# Fitting a nanobody to a Streptomyces polyketide cyclase

How do you cover a greasy protein surface without stranding the polar groups scattered through it? That was the problem posed by this site on a polyketide cyclase from Streptomyces. Leucines from helices, strands and loops lay beside charged side chains and backbone groups, which need new partners when a binder displaces their water.

The target sequence: MAQWNRLVKAPPEDVWSVLSDGRLYSRFVVGTHDTWEEDGKWPAPGAELGFVLKLGPKSYRGRTTSRICEPGRRLELEAKTDLGTARIAFRLEPWGDDTLVIVDEHPLRGPAARWHNTAVDALTRLRHRGMLARLEEVATARGRGAGRGRGADRERGART

The starting nanobody (VHH): QLQLQESGPGLVKPSETLSLTCTVSGGSIINGFYLWGWIRQPPGKGLEWIGHIVYIGTAAYNPSLENRVTISVDTSKNQFSLKLSSVTAADTAVYYCARIAVVPGGYILYQVRGQGTLVTVSS

Predicted structure:
Amino acid sequence: MAQWNRLVKAPPEDVWSVLSDGRLYSRFVVGTHDTWEEDGKWPAPGAELGFVLKLGPKSYRGRTTSRICEPGRRLELEAKTDLGTARIAFRLEPWGDDTLVIVDEHPLRGPAARWHNTAVDALTRLRHRGMLARLEEVATARGRGAGRGRGADRERGART
Amino acid sequence: QLQLQESGPGLVKPSETLSLTCTVSGGSIINGFYLWGWIRQPPGKGLEWIGHIVYIGTAAYNPSLENRVTISVDTSKNQFSLKLSSVTAADTAVYYCARIAVVPGGYILYQVRGQGTLVTVSS
Repeated sequence: MAQWNRLVKAPPEDVWSVLSDGRLYSRFVVGTHDTWEEDGKWPAPGAELGFVLKLGPKSYRGRTTSRICEPGRRLELEAKTDLGTARIAFRLEPWGDDTLVIVDEHPLRGPAARWHNTAVDALTRLRHRGMLARLEEVATARGRGAGRGRGADRERGART
Repeated sequence: QLQLQESGPGLVKPSETLSLTCTVSGGSIINGFYLWGWIRQPPGKGLEWIGHIVYIGTAAYNPSLENRVTISVDTSKNQFSLKLSSVTAADTAVYYCARIAVVPGGYILYQVRGQGTLVTVSS
């Protein structure tokens, strides 16, 4: 199981607002060029996103289905492509004014060879590290534009 | 277009070290979706995975070879390399470098391979 975590400098509601907006996934999921809401209301269980994953000159169309949605706390997805199906799980844990975000990626099934070794794990963690850094950027920008009057303003107002 | 080209001596004496370099052109070795690997095909046998490496230097090797093999990467030259020590005639093979995609779930797919270079171990 390839797990990574990051202390994201944004409150859980700002992080959740990014995860709950299917249009934003191409901004933080490495390798995707487009994401769009295909069916249902993202991220309700059963809702779907479409996406394109580019691997050099080849493109792979896929779908991501929400399987578990606990608003503000947990989102578990199934990403399906012609190469295979994987579970991707996000957990959000409050940490002061910030959020500890934990991501896991686990294979489910597929026709391509599965391989677990230190290099595959390192590459997967590198990809998750990049994804969580970008997630922080998007969440922080969104919080400044839309939510800057929430937790941050309340604390600034009490102190200043 | 991405291309991989093997280079190195085609003849190696027994007990010495086989050394090959793979030059990557048409794309960057620094990439979060790819491993860079070495495979070989001995005469009359199937393909054998030797090992692969992430651009940051983390490698994995075939357990049957791991005590004799080192794979390294030079991102400044867009290259990665193979050293196989203490060679014998059993190491005579066509050696290929390859780009290996790792997709969600840890599935791997060989996408691009070099033309291969024959290395003969002969006294």

Every structure and binding outcome here was predicted by computer, and none was measured. Numbering runs sequentially along each chain rather than by an antibody scheme.

In the starting model, the nanobody's CDR1 loop reached target Val30, Leu55 and Arg127. CDR2 lay along the target helix from Thr118 to Leu126, while CDR3 spread across target Leu83, Glu105 and Trp115. Each variant was compared with the parent sequence, meaning the best design up to that point.

## Tyr107Arg

The predicted verdict on Tyr107Arg, in CDR3, was neutral. The tyrosine had rested against target Gly84, Pro107, Gly110 and Ala112 and hydrogen-bonded to the backbone of Arg109. Arginine instead lay against target Leu83 and bonded to its backbone. Nearby, binder Val102 and Pro104 gained contacts while Ile108 lost target Trp115, so the exchanges may have balanced. The parent sequence stayed.

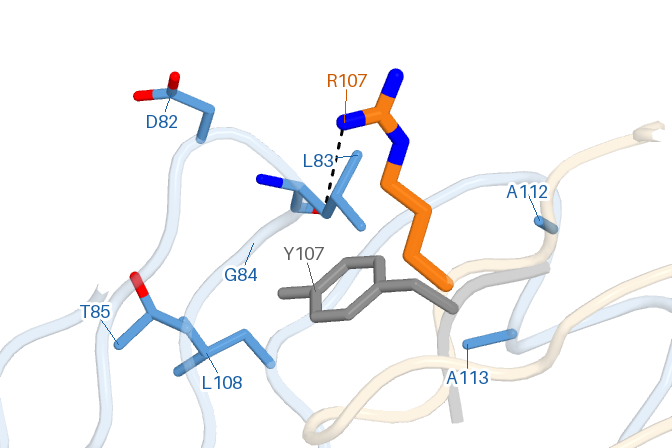
Tyr107Arg, with the old side chain in gray, the new one in orange, and target residues including Leu83, Gly84 and Ala112 in blue. Here and below, any dashes link polar atoms that lie close in one sampled model; the text counts only contacts that most of the models share.

## Val54Phe

In simulations of the complex, the Val54Phe variant was predicted to bind less favorably than the parent sequence and was dropped. This CDR2 valine had sat against Ala119 and Leu123 on the target helix. The phenylalanine could not be placed reliably, so the idea that its ring was too bulky remained an inference.

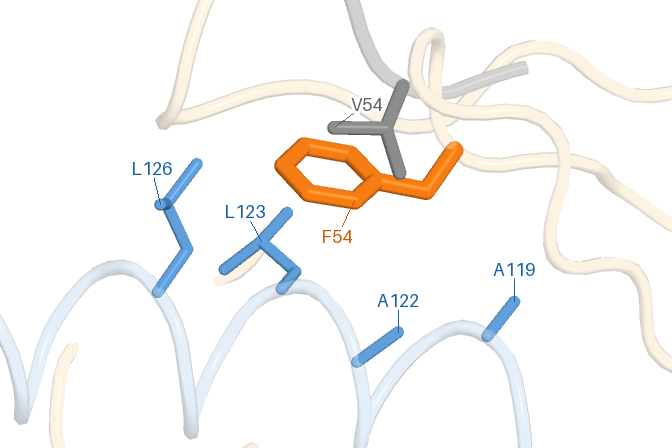
Val54Phe beside target Ala119, Ala122, Leu123 and Leu126.

## Val103Leu

Predicted binding strength for Val103Leu was higher than for the parent sequence. At this CDR3 position, valine had reached only target Leu83, whereas leucine also reached target Leu55 and Tyr60. The longer side chain probably bridged these hydrophobic residues better. Elsewhere, binder Tyr107 gained a hydrogen bond to the backbone of target Thr85, and binder Phe33 lost target Leu53. Leu103 was carried forward.

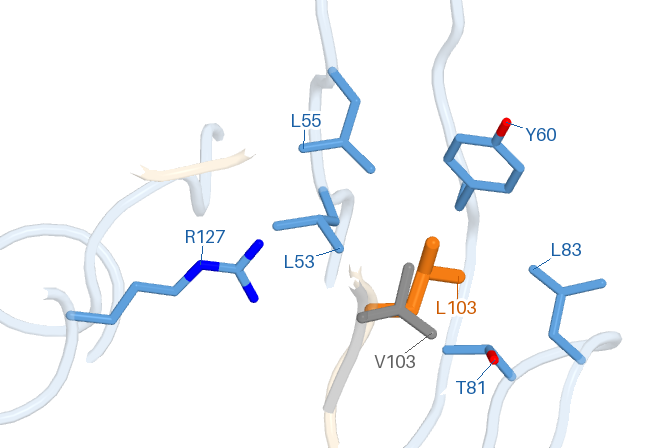
Val103Leu among target Leu53, Leu55, Tyr60, Thr81 and Leu83.

## Thr58Val

Thr58Val made essentially no difference to computed binding and was not kept. Both side chains at this CDR2 position lay against target Thr118 and Ala122. Valine resembles threonine with a methyl in place of the hydroxyl, which suggested that the hydroxyl offered no particular advantage.

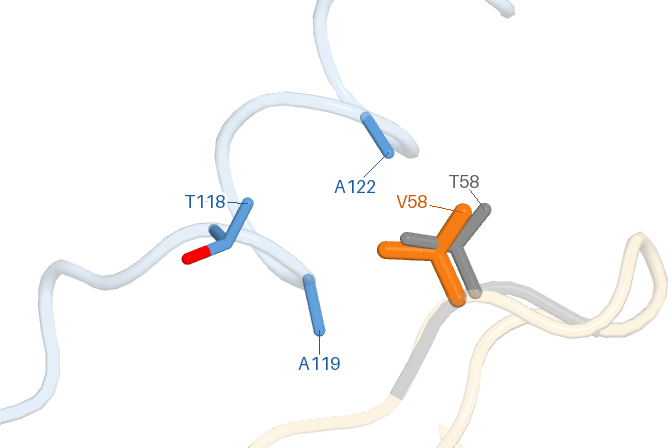
Thr58Val beside target Thr118, Ala119 and Ala122.

## Tyr55Val

Tyr55Val gave what was expected to be a far worse binder, and the parent sequence stood. The CDR2 tyrosine had leaned on target Leu126. A short valine might be unable to cover that leucine as a broad ring can, although the variant yielded no trustworthy structure to confirm this.

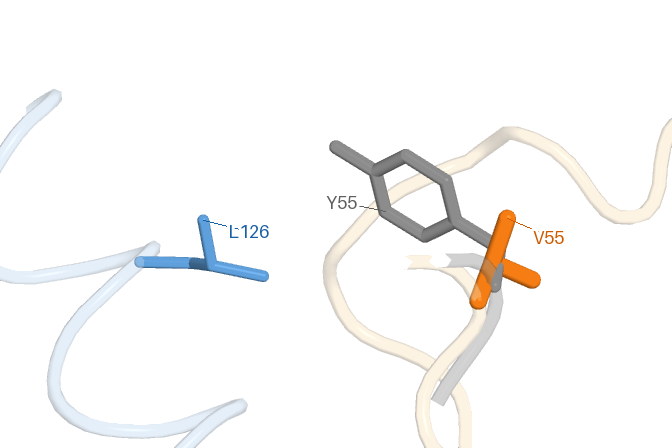
Tyr55Val near target Leu126, with the variant superimposed on the earlier design's pose.

## Val54Trp

For Val54Trp, the computed verdict was a large loss, and the mutation was discarded. Where valine had fitted against target Ala119 and Leu123, the placement of tryptophan was uncertain. Still, the penalty had grown from phenylalanine to the larger tryptophan, consistent with limited room between CDR2 and the helix.

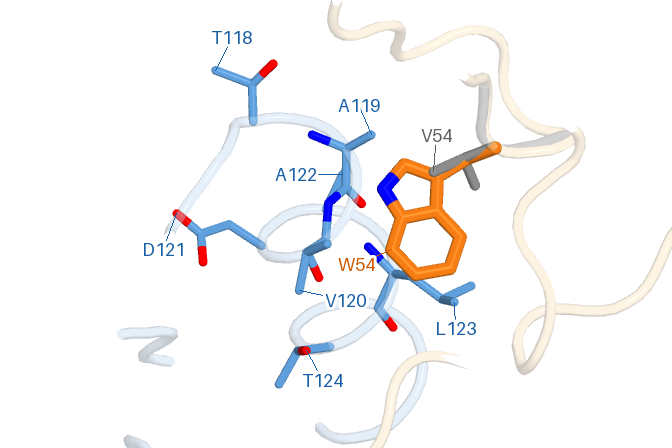
Val54Trp overlaid on the earlier design's pose, alongside target residues Thr118 through Thr124.

## Gly32Asp

In the modelled complex, the Gly32Asp variant was predicted to bind more favorably than the parent sequence. The CDR1 glycine had only grazed target Leu123 and Arg127 in that parent. Aspartate settled against target Leu126 and made a backbone hydrogen bond to Arg127. Having a side chain may have steadied the loop, and a negative charge plausibly suited the nearby arginine, though no salt bridge was seen. Asp32 joined Leu103 in the parent sequence.

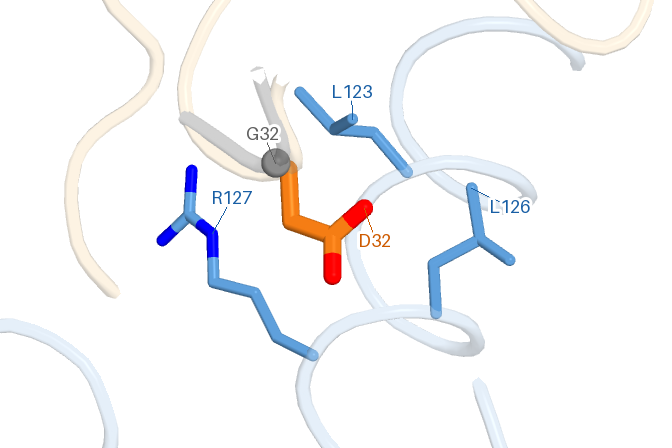
Gly32Asp beside target Leu123, Leu126 and Arg127.

## Phe33Leu

Binding appeared stronger for Phe33Leu than for the parent sequence in the predictions. In CDR1, leucine kept the phenylalanine's contacts with target Val30, Gly31 and Leu55 but gave up Arg127, while binder Leu103 gained target Thr81. The smaller hydrophobic residue perhaps let the loops settle better, though the contacts alone did not establish why. Leu33 was carried forward with Asp32 and Leu103.

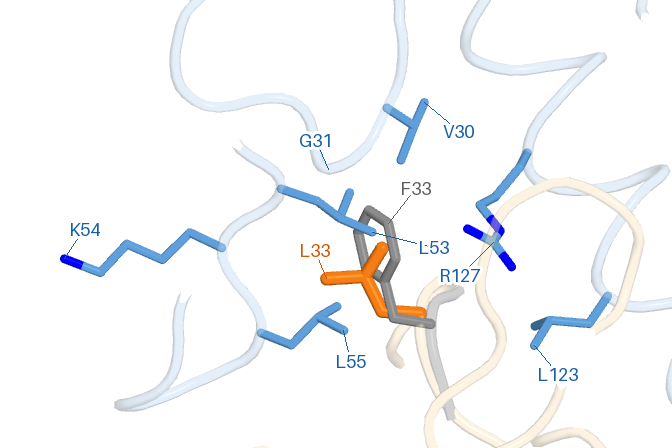
Phe33Leu among target Val30, Gly31, Leu55 and Arg127.

## Asp32Gly

Asp32Gly made predicted binding much weaker. The restored glycine kept the backbone hydrogen bond to target Arg127 but lost the aspartate's packing against Leu126 and Arg127. Binder Ala59 also lost its backbone bond to target Thr118, and binder Val102 its packing with Arg127. Aspartate therefore seemed to supply more than a backbone interaction, and it stayed.

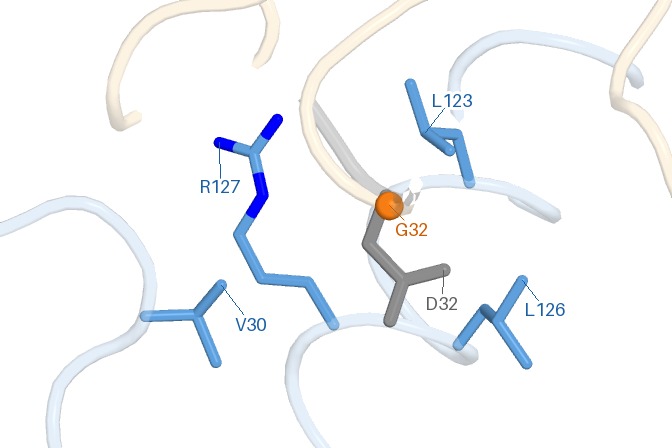
Asp32Gly near target Val30, Leu123, Leu126 and Arg127.

## Leu35Ile

Leu35Ile was probably a neutral change, according to the calculation. The CDR1 leucine had touched target Ala119, Val120 and Leu123, while isoleucine touched only Leu123. An equally sized hydrophobic residue apparently sufficed despite its narrower reach. The parent sequence retained leucine.

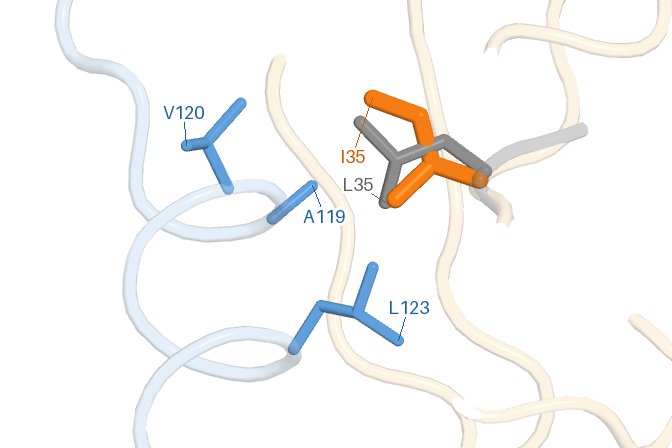
Leu35Ile beside target Ala119, Val120 and Leu123.

## Tyr107Arg in the updated parent sequence

This time, the predicted verdict on Tyr107Arg was a loss. Tyrosine now spanned target Leu83 to Thr85 as well as Pro107, Arg109, Gly110 and Ala112, bonding to the backbones of Thr85 and Arg109. Arginine met only target Leu83 and Pro111, bonding to the Leu83 backbone. The once neutral mutation may have become costly because tyrosine was more fully engaged in this parent. Tyr107 remained.

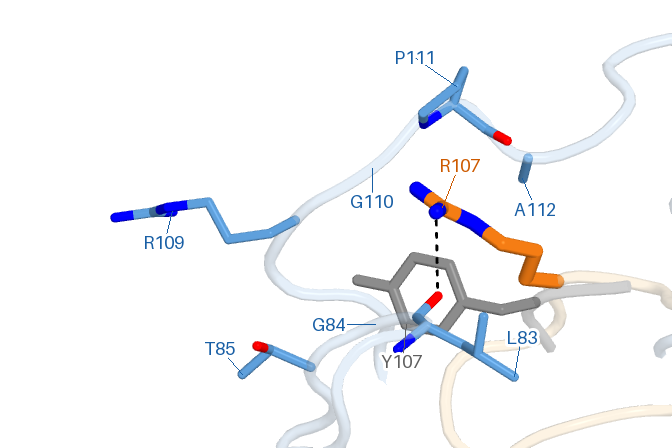
Tyr107Arg among target Leu83, Thr85, Arg109 and Pro111.

## Gly105Phe

Simulated with the target, the Gly105Phe variant was predicted to bind far less favorably than the parent sequence and was rejected. This CDR3 position kept its backbone hydrogen bond to target Glu105, and the ring even added contacts with target Phe51, Ala79 and Ile88. However, binder Leu33, Tyr34 and Leu103 lost their respective interactions with target Leu55, Gly56 and Thr81. Making room for the ring probably disturbed both CDR1 and CDR3.

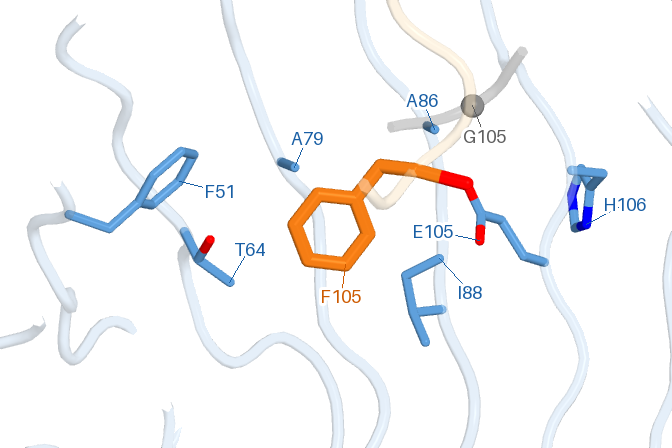
Gly105Phe among target Phe51, Ala79, Ile88 and Glu105.

## Tyr34Thr

Computed binding strength for Tyr34Thr was lower than for the parent sequence, which was retained. The CDR1 tyrosine had hydrogen-bonded to the backbone of target Gly56, whereas threonine merely brushed target Leu123. Binder Asp32 also lost target Leu126 and its bond to Arg127, suggesting that the long tyrosine helped to position the loop.

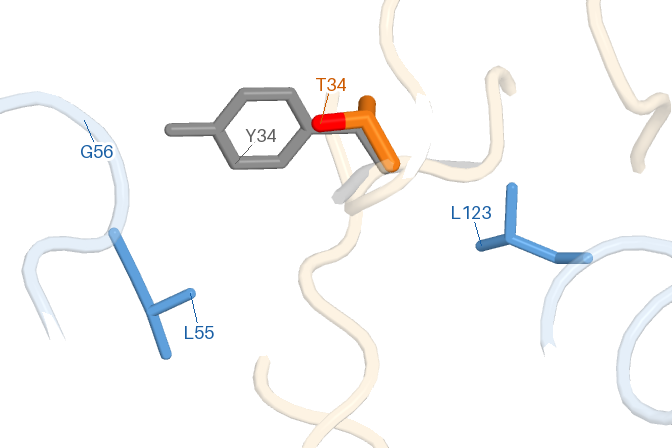
Tyr34Thr with target Leu55, Gly56 and Leu123.

## Leu35Phe

Leu35Phe weakened modelled binding sharply and was set aside. Phenylalanine met target Ala119, Val120 and Leu123 just as leucine had, but binder His52 and Ala59 lost their hydrogen bonds to target Asn117 and Thr118. Since isoleucine had been tolerated, the likely trouble was bulk that shifted CDR2 against the target.

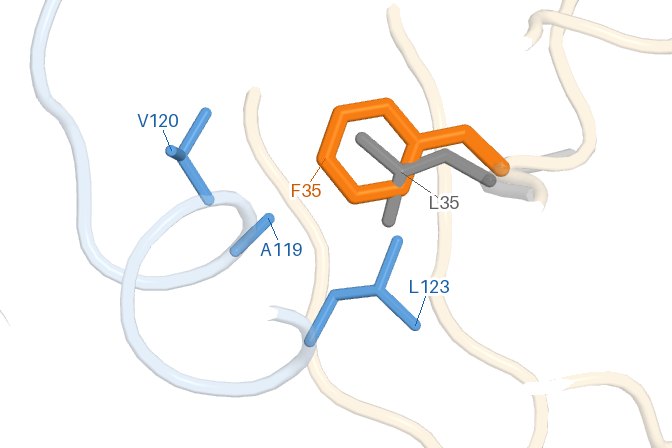
Leu35Phe beside target Ala119, Val120 and Leu123.

## Ile108Trp

Ile108Trp was predicted to give a worse binder and was not adopted. Either CDR3 side chain contacted target Trp115, but with tryptophan, binder Tyr107 lost target Gly84, Val102 lost its packing with target Arg127, and Leu103 traded target Thr81 for Tyr60. The large ring seemed to rearrange the loop without finding a new partner itself.

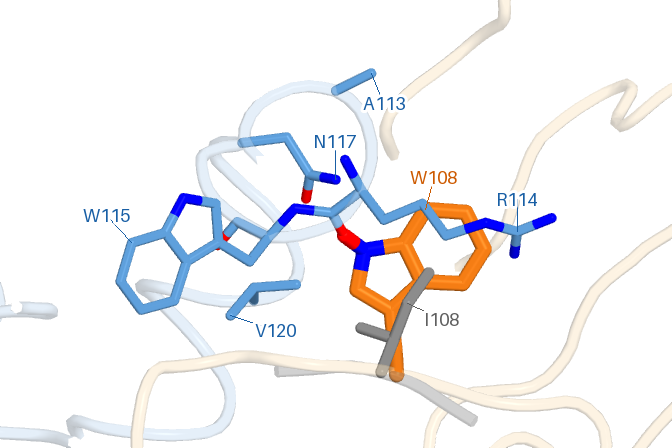
Ile108Trp near target Arg114, Trp115, Asn117 and Val120.

## Leu33Glu

The calculation returned a large loss for Leu33Glu. Glutamate kept target Val30 but lost Gly31 and Leu55, and binder Asp32 lost its backbone bond to target Arg127. New contacts from binder Ala101 and Leu109 did not compensate. A carboxylate is costly to remove from water, which probably made it a poor match for a patch that had accepted phenylalanine and leucine. Leu33 stayed.

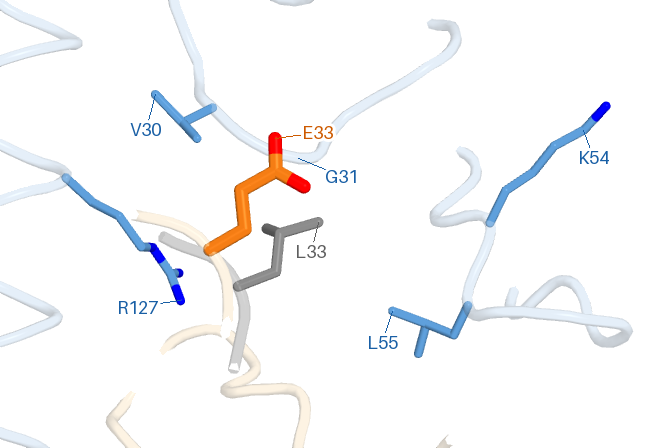
Leu33Glu among target Val30, Gly31, Leu55 and Arg127.

## Ala60Tyr

In simulations, the Ala60Tyr variant was predicted to bind about as favorably as the parent sequence and was not kept. Alanine and tyrosine at this CDR2 position both touched target Asn117, while binder Tyr107 lost target Gly110 in the variant. There appeared to be room for a ring, but little for it to gain.

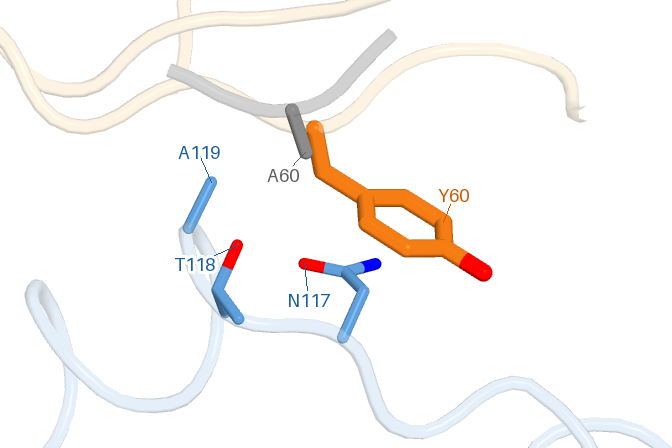
Ala60Tyr beside target Asn117, Thr118 and Ala119.

## Tyr107Phe

Expected binding strength for Tyr107Phe was roughly level with the parent sequence. Removing the hydroxyl eliminated the hydrogen bonds to target Thr85 and Arg109, yet the ring still covered target Leu83, Gly84, Pro107, Arg109 and Gly110. Alongside the arginine result in this same parent, that suggested ring packing mattered more than those bonds. The parent sequence was unchanged.

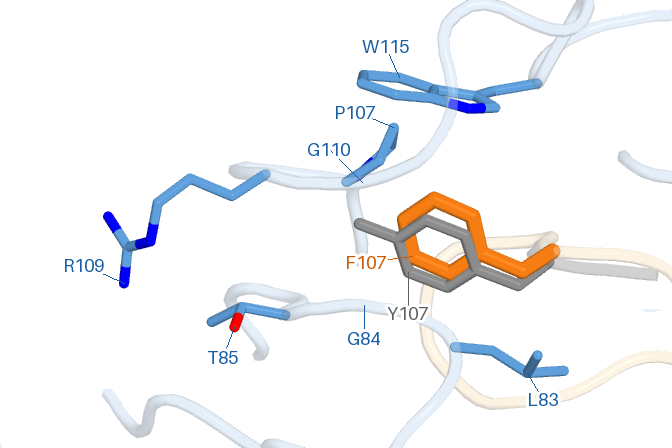
Tyr107Phe among target Leu83, Gly84, Pro107, Arg109 and Gly110.

## Gly32Asp/Phe33Leu/Val103Leu

The best design overall carried Gly32Asp/Phe33Leu/Val103Leu. It was predicted to bind far better than the starting nanobody, with moderate confidence in its modelled interface.

Its sequence: QLQLQESGPGLVKPSETLSLTCTVSGGSIINDLYLWGWIRQPPGKGLEWIGHIVYIGTAAYNPSLENRVTISVDTSKNQFSLKLSSVTAADTAVYYCARIAVLPGGYILYQVRGQGTLVTVSS

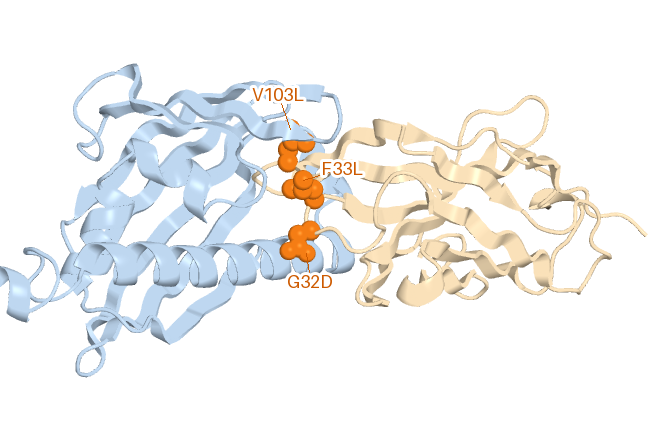
The whole final complex, with the target in pale blue, the binder in pale orange, and the side chains of Gly32Asp/Phe33Leu/Val103Leu as orange spheres.

So what did this target want from a binder? The predictions favored medium-sized hydrophobic side chains around target Leu55, with binder Leu33 reaching toward target Val30 and binder Leu103 toward target Leu83. They preferred aspartate to glycine at binder position 32, beside target Leu126 and Arg127. They also favored keeping binder Tyr34 for its reach to target Gly56, Tyr55 against target Leu126 and, in the improved design, an aromatic ring at 107, with or without its hydroxyl.

Against the target helix, the predictions favored a compact valine at binder position 54 and leucine or isoleucine at 35, while 58 and 60 tolerated the alternatives tried. The things to avoid were a negative charge at 33, short replacements for the tyrosines at 34 and 55, and aromatic bulk at 35, 54, 105 or 108, where a larger side chain fared worse even when it kept or added contacts of its own.